User: How can a minibinder cover an exposed, greasy patch of strands and loops while also satisfying the polar side chains and backbone groups around its rim? The target is the putative Nedd8-like protein RUB3.

Target sequence: MSMITVKVKTLTGKEVEVSIEATETVARIKEQVEAAEGIPPPQQTLIYGGRQLADDMTAEMCDLRHGSELHLVLALRGGLL

Starting binder, 76 residues: SKEFEKKAKEAARKAIAFHKDGLISDEEFANEIALLIFEAIQAGDKELIKELFKELERNGVSPKIMKVLIDFAEEQ

Here is the predicted structure of the unmutated complex.
């Protein structure tokens, strides 16, 4: 089983470690973040390498590797404004 | 684009107003502004980035929140 462990960091400095297979999607990462932090996936924006990651991209497509650090930024549902 | 810049500035002003009124938390506020800054960075719009930070300073956004946003922007 070939797992990639990544670090998902919030603006407040909290880190959530997520382990996924290279063929699993960003949506799966968001599900694991939800399990850890209770944040619904639609409110999650994941940023890596200065790019926002789309839910349907695989870890391999995002060039994620062991120890990759993703930024988690929360979007209020329906927009704040 | 000009439409993008206008909407980003408007969203920032509304977030500032909501935060001042206590309708959103420090964390909710920081996250909303961070998304606007990220979108400006993706657009390569350096003037918009400067304008967003200037608006935050003008409205007395706390040093703690300012540091979080500056560090985020620099990491992008």
């Amino acid at each position: 089983m070939s797992m990639i462990t990544v670090k998902v960091k919030t603006l407040t400095g909290k880190e959530v470690e997520v382990s996924i297979e290279a063929t699993e999607t960003v949506a799966r990462i968001k599900e694991q973040v939800e399990a850890a932090e209770g944040i619904p996936p639609p409110q999650q924006t994941l940023i890596y390498g200065g790019r926002q990651l789309a839910d349907d991209m695989t870890a391999e497509m995002c060039d994620l590797r062991h120890g990759s650090e993703l930024h988690l930024v929360l979007a209020l549902r329906g927009g704040l404004l | 684009s000009k439409e993008f810049e206008k909407k980003a500035k408007e969203a920032a002003r509304k977030a500032i107003a909501f935060h001042k009124d206590g309708l959103i938390s420090d964390e909710e506020f920081a996250n909303e502004i961070a998304l606007l800054i990220f979108e400006a960075i993706q657009a390569g719009d350096k003037e918009l980035i400067k304008e967003l930070f200037k608006e935050l300073e003008r409205n007395g956004v706390s040093p703690k929140i300012m540091k979080v946003l500056i560090d985020f922007a620099e990491e992008q």

Model: Nonpolar side chains have to fit the patch, and polar groups that lose their water need new partners. The starting design lays helices 2 and 4 across target L11, I47 and V73, while helix 1 meets the target's tail at L80. None of these binders has been made or assayed, so every structure and outcome is a prediction.

Each step is compared with the template, the best design so far. Residues belong to the binder unless marked as the target's.

User: What does A15L/A34M do, in helices 1 and 2?

Model: It ranks lower, so the template stays. A15 only grazes target L80 and L81, while A34 rests against target L11. With both enlarged, the model cannot place the binder reliably. Crowding is a plausible cause, but neither swap can be singled out.

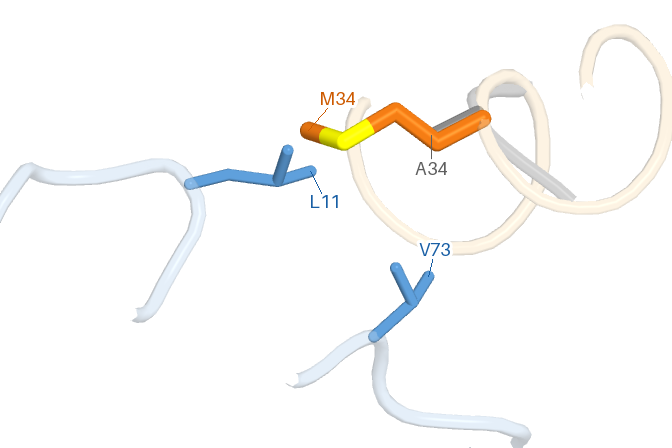
A34M near target L11 and V73, with the variant laid onto the earlier pose, the old side chain gray, the new one orange and target residues blue. Here and below, any dashes link polar atoms that lie close in one sampled model; some don't hold up in repeat predictions, and the text doesn't count them.

User: And I33M, in helix 2?

Model: This variant is less likely to bind, by the model, and is dropped. I33 has no consistent contact with the target, yet with methionine there is no dependable binding arrangement. The contacts do not explain why.

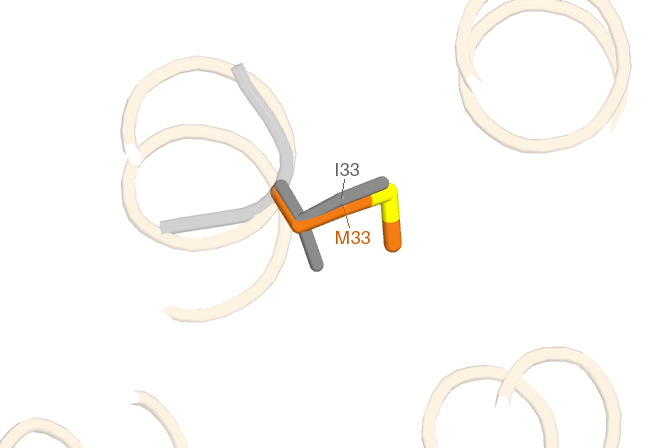
I33M, with no target residue close enough to be drawn.

User: What about E32M, next door?

Model: The swap is expected to reduce affinity, so E32 stays. The glutamate hydrogen-bonds to the backbone of target L76 and lies against target L80. With methionine, the binder's placement becomes uncertain, perhaps because a nonpolar side chain cannot replace that polar link.

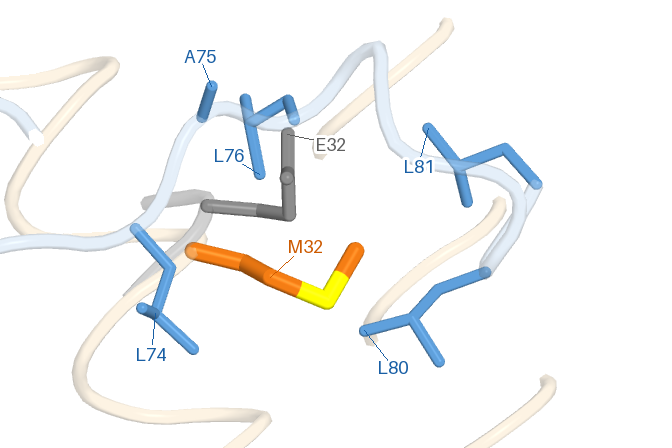
E32M beside target L74, A75, L76, L80 and L81.

User: How does A12I/F38L fare?

Model: It ranks about the same and is not carried forward. Position 12, in helix 1, makes no lasting contact before or after. F38, in helix 2, covers target I47, G50, R51 and Q52, whereas L38 has no regular partner. The binder also docks differently, so the tie does not show that leucine fills the same role.

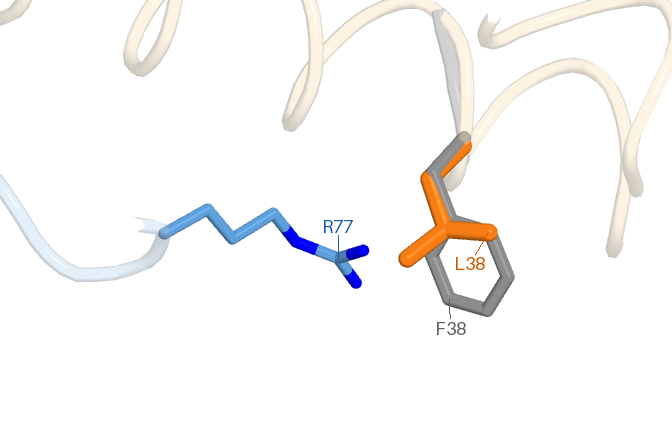
F38L near target R77, with the old binder laid onto the new pose.

User: What happens with E39D, in helix 2?

Model: It ranks higher and becomes the template. Aspartate keeps the negative charge on a side chain one carbon shorter. Neither residue engages the target consistently at this step, which leaves the gain unexplained.

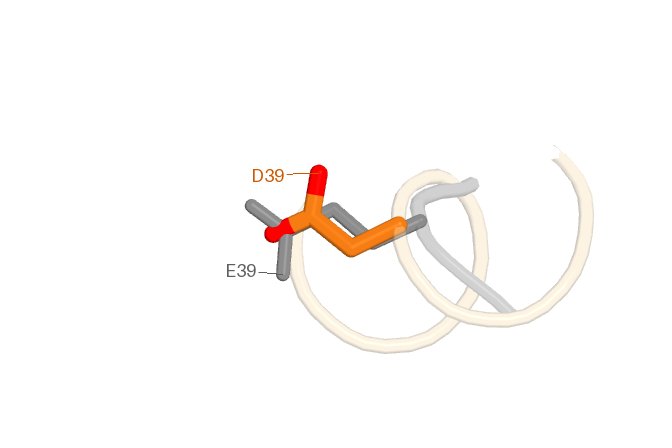
E39D, with no target residue near enough to show.

User: And A30L, in the same helix?

Model: The result is expected to be a stronger binder, and L30 joins D39 in the template. Both alanine and leucine merely brush target L11. Elsewhere, K14 loses its packing against target L81, as does E75 against target H71. A larger nonpolar group may suit this greasy neighborhood, though no added contact confirms it.

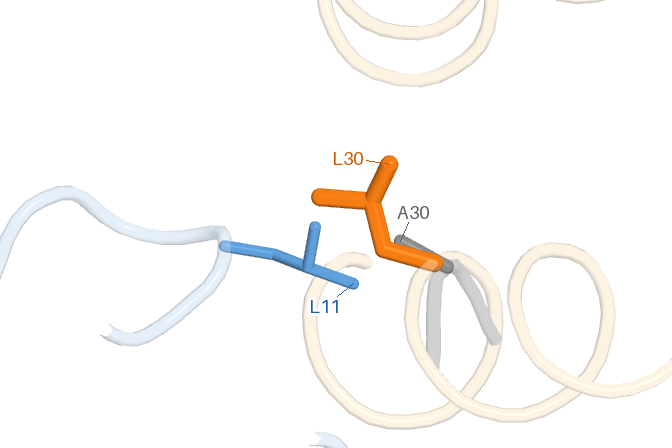
A30L beside target L11.

User: What does I24Y/E28S change?

Model: The ranking hardly moves, and the template stands. Loop position 24 has no stable target partner with either residue. In helix 2, serine gives up the contact E28 makes with target L76, while the binder's Q76 picks one up with target G50. The loss and gain may offset each other.

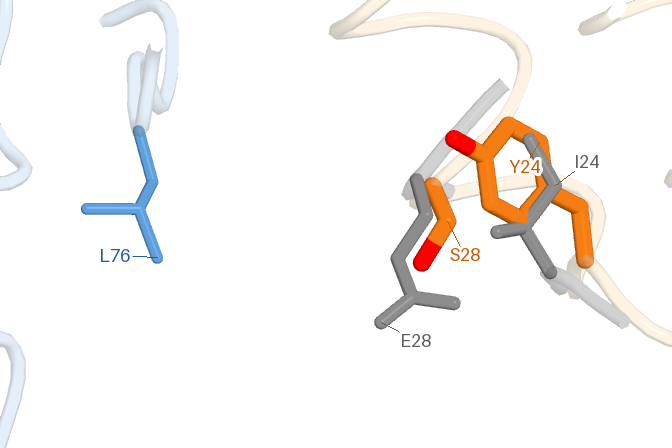
I24Y/E28S, shown with target L76.

User: How about E27L/E32G, both in helix 2?

Model: That pair ranks far worse and is discarded. In the template, E27 meets target T12, and E32 touches target L76 and L80 and hydrogen-bonds to the former's backbone. The variant yields no trustworthy complex. Glycine removes a side chain and tends to loosen helices, which may contribute, but its effect cannot be separated from that of E27L.

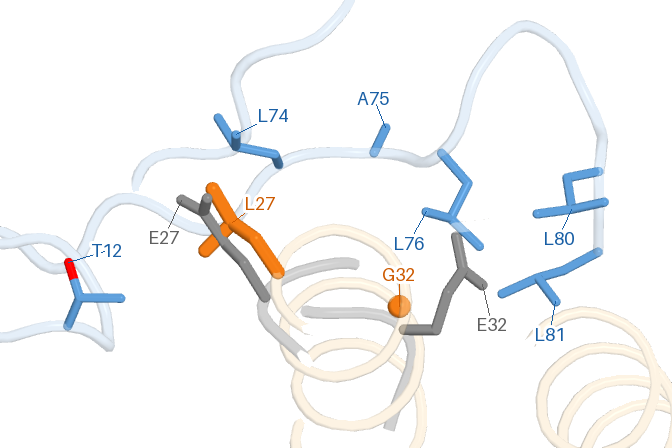
E27L/E32G with target T12, L74, A75, L76, L80 and L81.

User: What comes of N31Y/L35F, in the middle of that helix?

Model: A much weaker binder is expected, so neither swap is kept. N31 sits against target V73 and L74 and hydrogen-bonds to the latter's backbone. Tyrosine keeps both neighbors, but also reaches target L11 and bonds to that backbone instead. F35 retains leucine's contacts with target T45, V73 and A75, adding target L74. Although the rings touch more residues, their bulk or the redirected bond may spoil the fit.

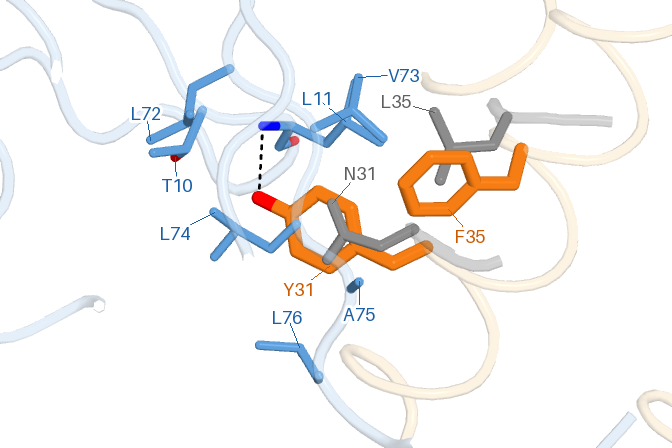
N31Y/L35F among target T10, L11, L72, V73, L74, A75 and L76.

User: And L30V/N31L?

Model: It ranks worse, leaving the template unchanged. The binder sits differently, with position 30 trading its light touch on target L11 for contact with target L81. L31 lies along target L74, A75 and L76, without asparagine's backbone bond or its contact with target V73. The missing amide may matter, but the second swap and the shifted pose cloud that reading.

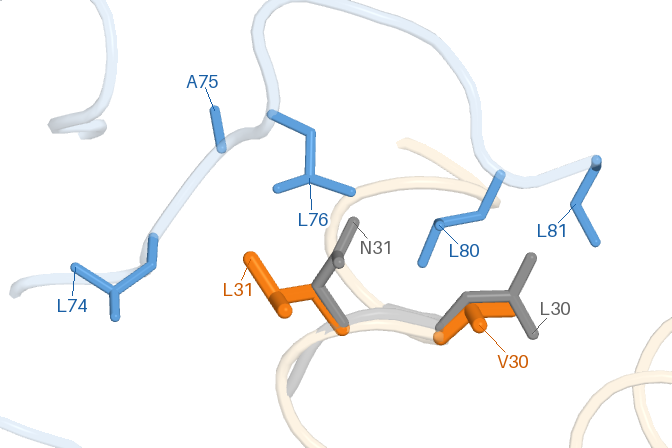
L30V/N31L near target L74, A75, L76, L80 and L81, with the old binder laid onto the new pose.

User: What about L30K alone?

Model: By the model, binding becomes far less likely, and L30 stays. Leucine only skims target L11, yet lysine leaves the binder without a convincing placement. A positive charge may be poorly tolerated at this nonpolar edge, which would fit leucine also outranking alanine.

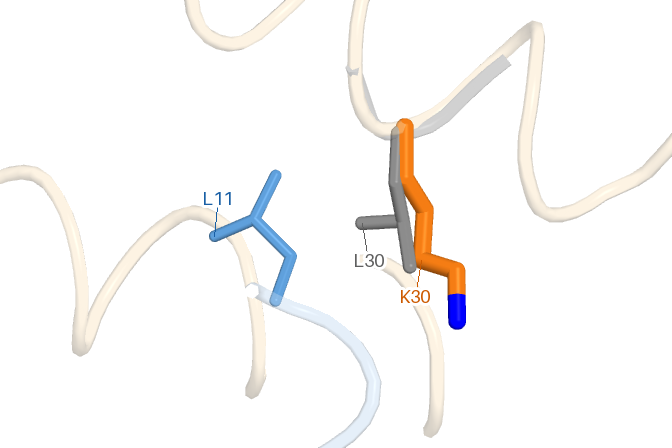
L30K next to target L11.

User: How does F38I/E75S do, in helices 2 and 4?

Model: It ranks better, and both swaps enter the template. I38 keeps phenylalanine's contacts with target I47 and G50 but releases target R51 and Q52. S75 just grazes target H71, to which glutamate hydrogen-bonds.

Around them, K14 gains contact with target L81, I41 with target G50, and Q42 with target R51. N31 and Q42 lose their bonds to the target backbone, and F72 leaves target V73. Smaller side chains may let the helices resettle, though neither swap earns the credit alone.

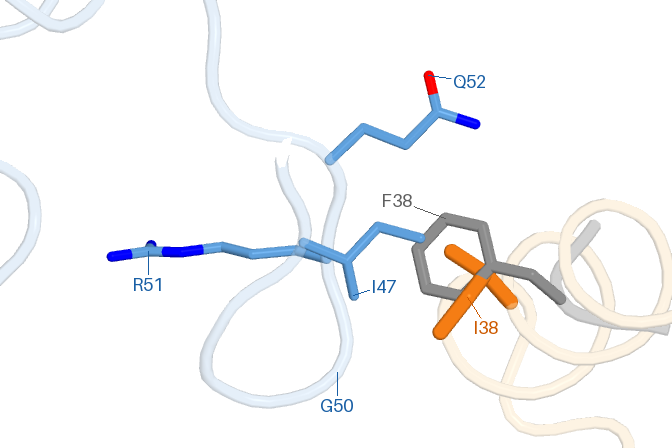
F38I facing target I47, G50, R51 and Q52.

User: What is the effect of L35A, in helix 2?

Model: It is expected to reduce affinity sharply, so the template keeps L35. Leucine presses against target V73, which alanine scarcely reaches. I41 also loses target G50, and F72 loses target I47. N31 regains its bond to target L74 and A34 meets target L11, but these do not compensate. The likely cost is a gap in the hydrophobic center of the interface.

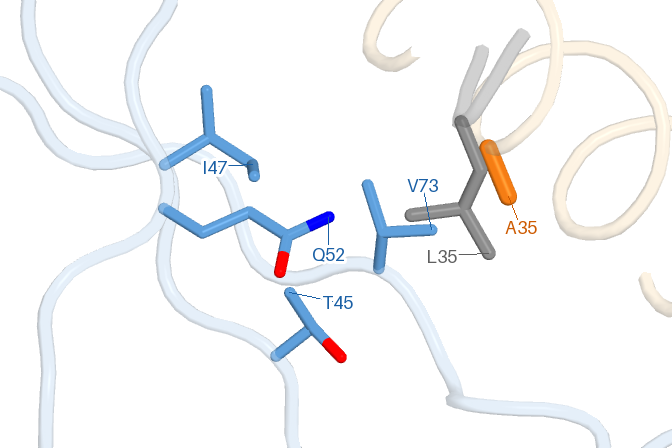
L35A with target T45, I47, Q52 and V73.

User: And I33M/Q42E, also in helix 2?

Model: Together they are expected to enhance affinity, and both are carried forward. Position 33 still has no regular target partner. E42 keeps glutamine's contact with target R51 and adds target Q52, hydrogen-bonding to both its backbone and side chain. N31 recovers its bond to target L74, A34 meets target V73, and I38 reaches target Q52.

A carboxylate plausibly suits these hydrogen-bond donors and the neighboring arginine. I33M alone ranks lower on the starting design, which points toward Q42E, but the template has changed and no step isolates that swap.

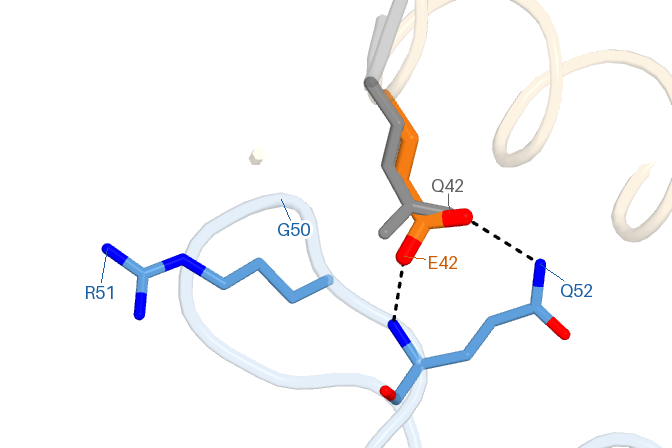
Q42E beside target G50, R51 and Q52.

User: What does F18L do, in helix 1?

Model: Predicted binding is essentially unchanged, and F18 stays. Its ring rests on target L80, whereas leucine only brushes target L80 and L81. Close aromatic contact seems dispensable here.

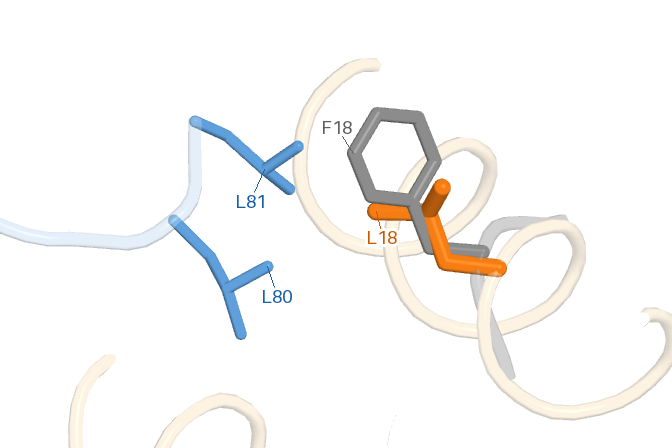
F18L near target L80 and L81.

User: How about A11M/D39L, in helices 1 and 2?

Model: This step ranks far lower and is not adopted. M11 turns alanine's glancing touch on target L81 into fuller contact. D39 hydrogen-bonds to target Q52 in the current template, while leucine hardly reaches it and cannot form that bond. Losing the polar partner is a reasonable explanation, although A11M may share the blame.

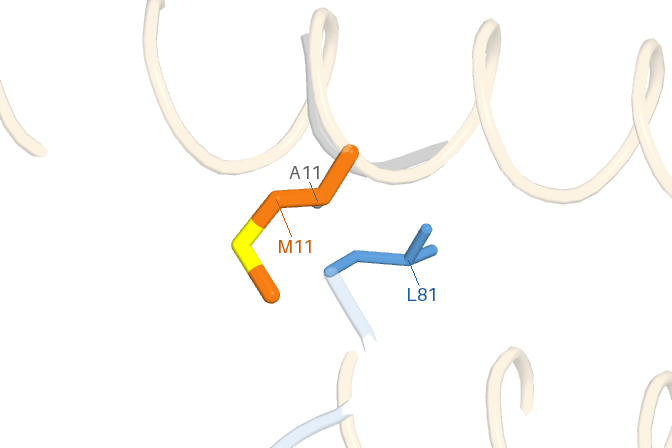
A11M beside target L81.

User: Which design is best overall?

Model: The template carrying A30L/I33M/F38I/E39D/Q42E/E75S, which ranks far higher than the start and has a confidently predicted interface.

Final binder: SKEFEKKAKEAARKAIAFHKDGLISDEEFLNEMALLIIDAIEAGDKELIKELFKELERNGVSPKIMKVLIDFAESQ

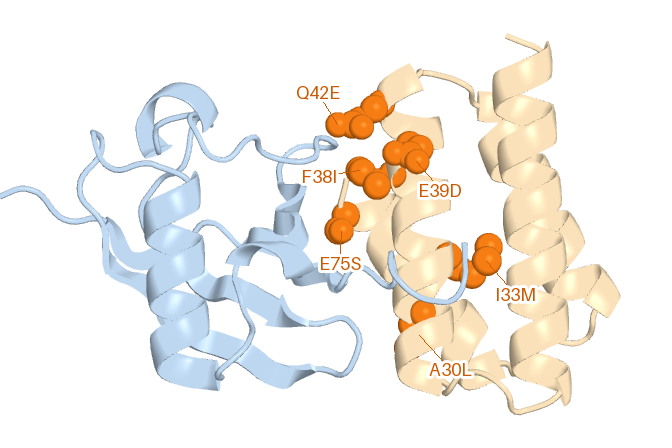
The whole final complex, with the target pale blue, the binder pale orange and side chains that differ from the start as orange spheres.

User: So what does this target want from a binder?

Model: The predictions favor a helix with a moderately sized nonpolar face: L30 at target L11, A34 at target V73, L35 at target T45 and V73, and I38 at target I47. From helix 4, V68 and F72 help cover target L11, with F72 also reaching target I47 and H71.

Around that core, they favor polar partners: the N31 amide for the backbone of target L74, and the acids D39 and E42 for target Q52. The binder's Q76 bonds to target G50 and H71. K14, F18, E28 and E32 line the target's tail, with leucine tolerated at position 18.

The clearest things to avoid are lysine at 30, methionine at 32 and alanine at 35. Paired swaps also caution against glycine at 32, aromatic rings at 31 and 35, leucine at 31 or 39, and added bulk at 15 and 34. Overall, the model prefers a snug hydrophobic center with its polar rim satisfied.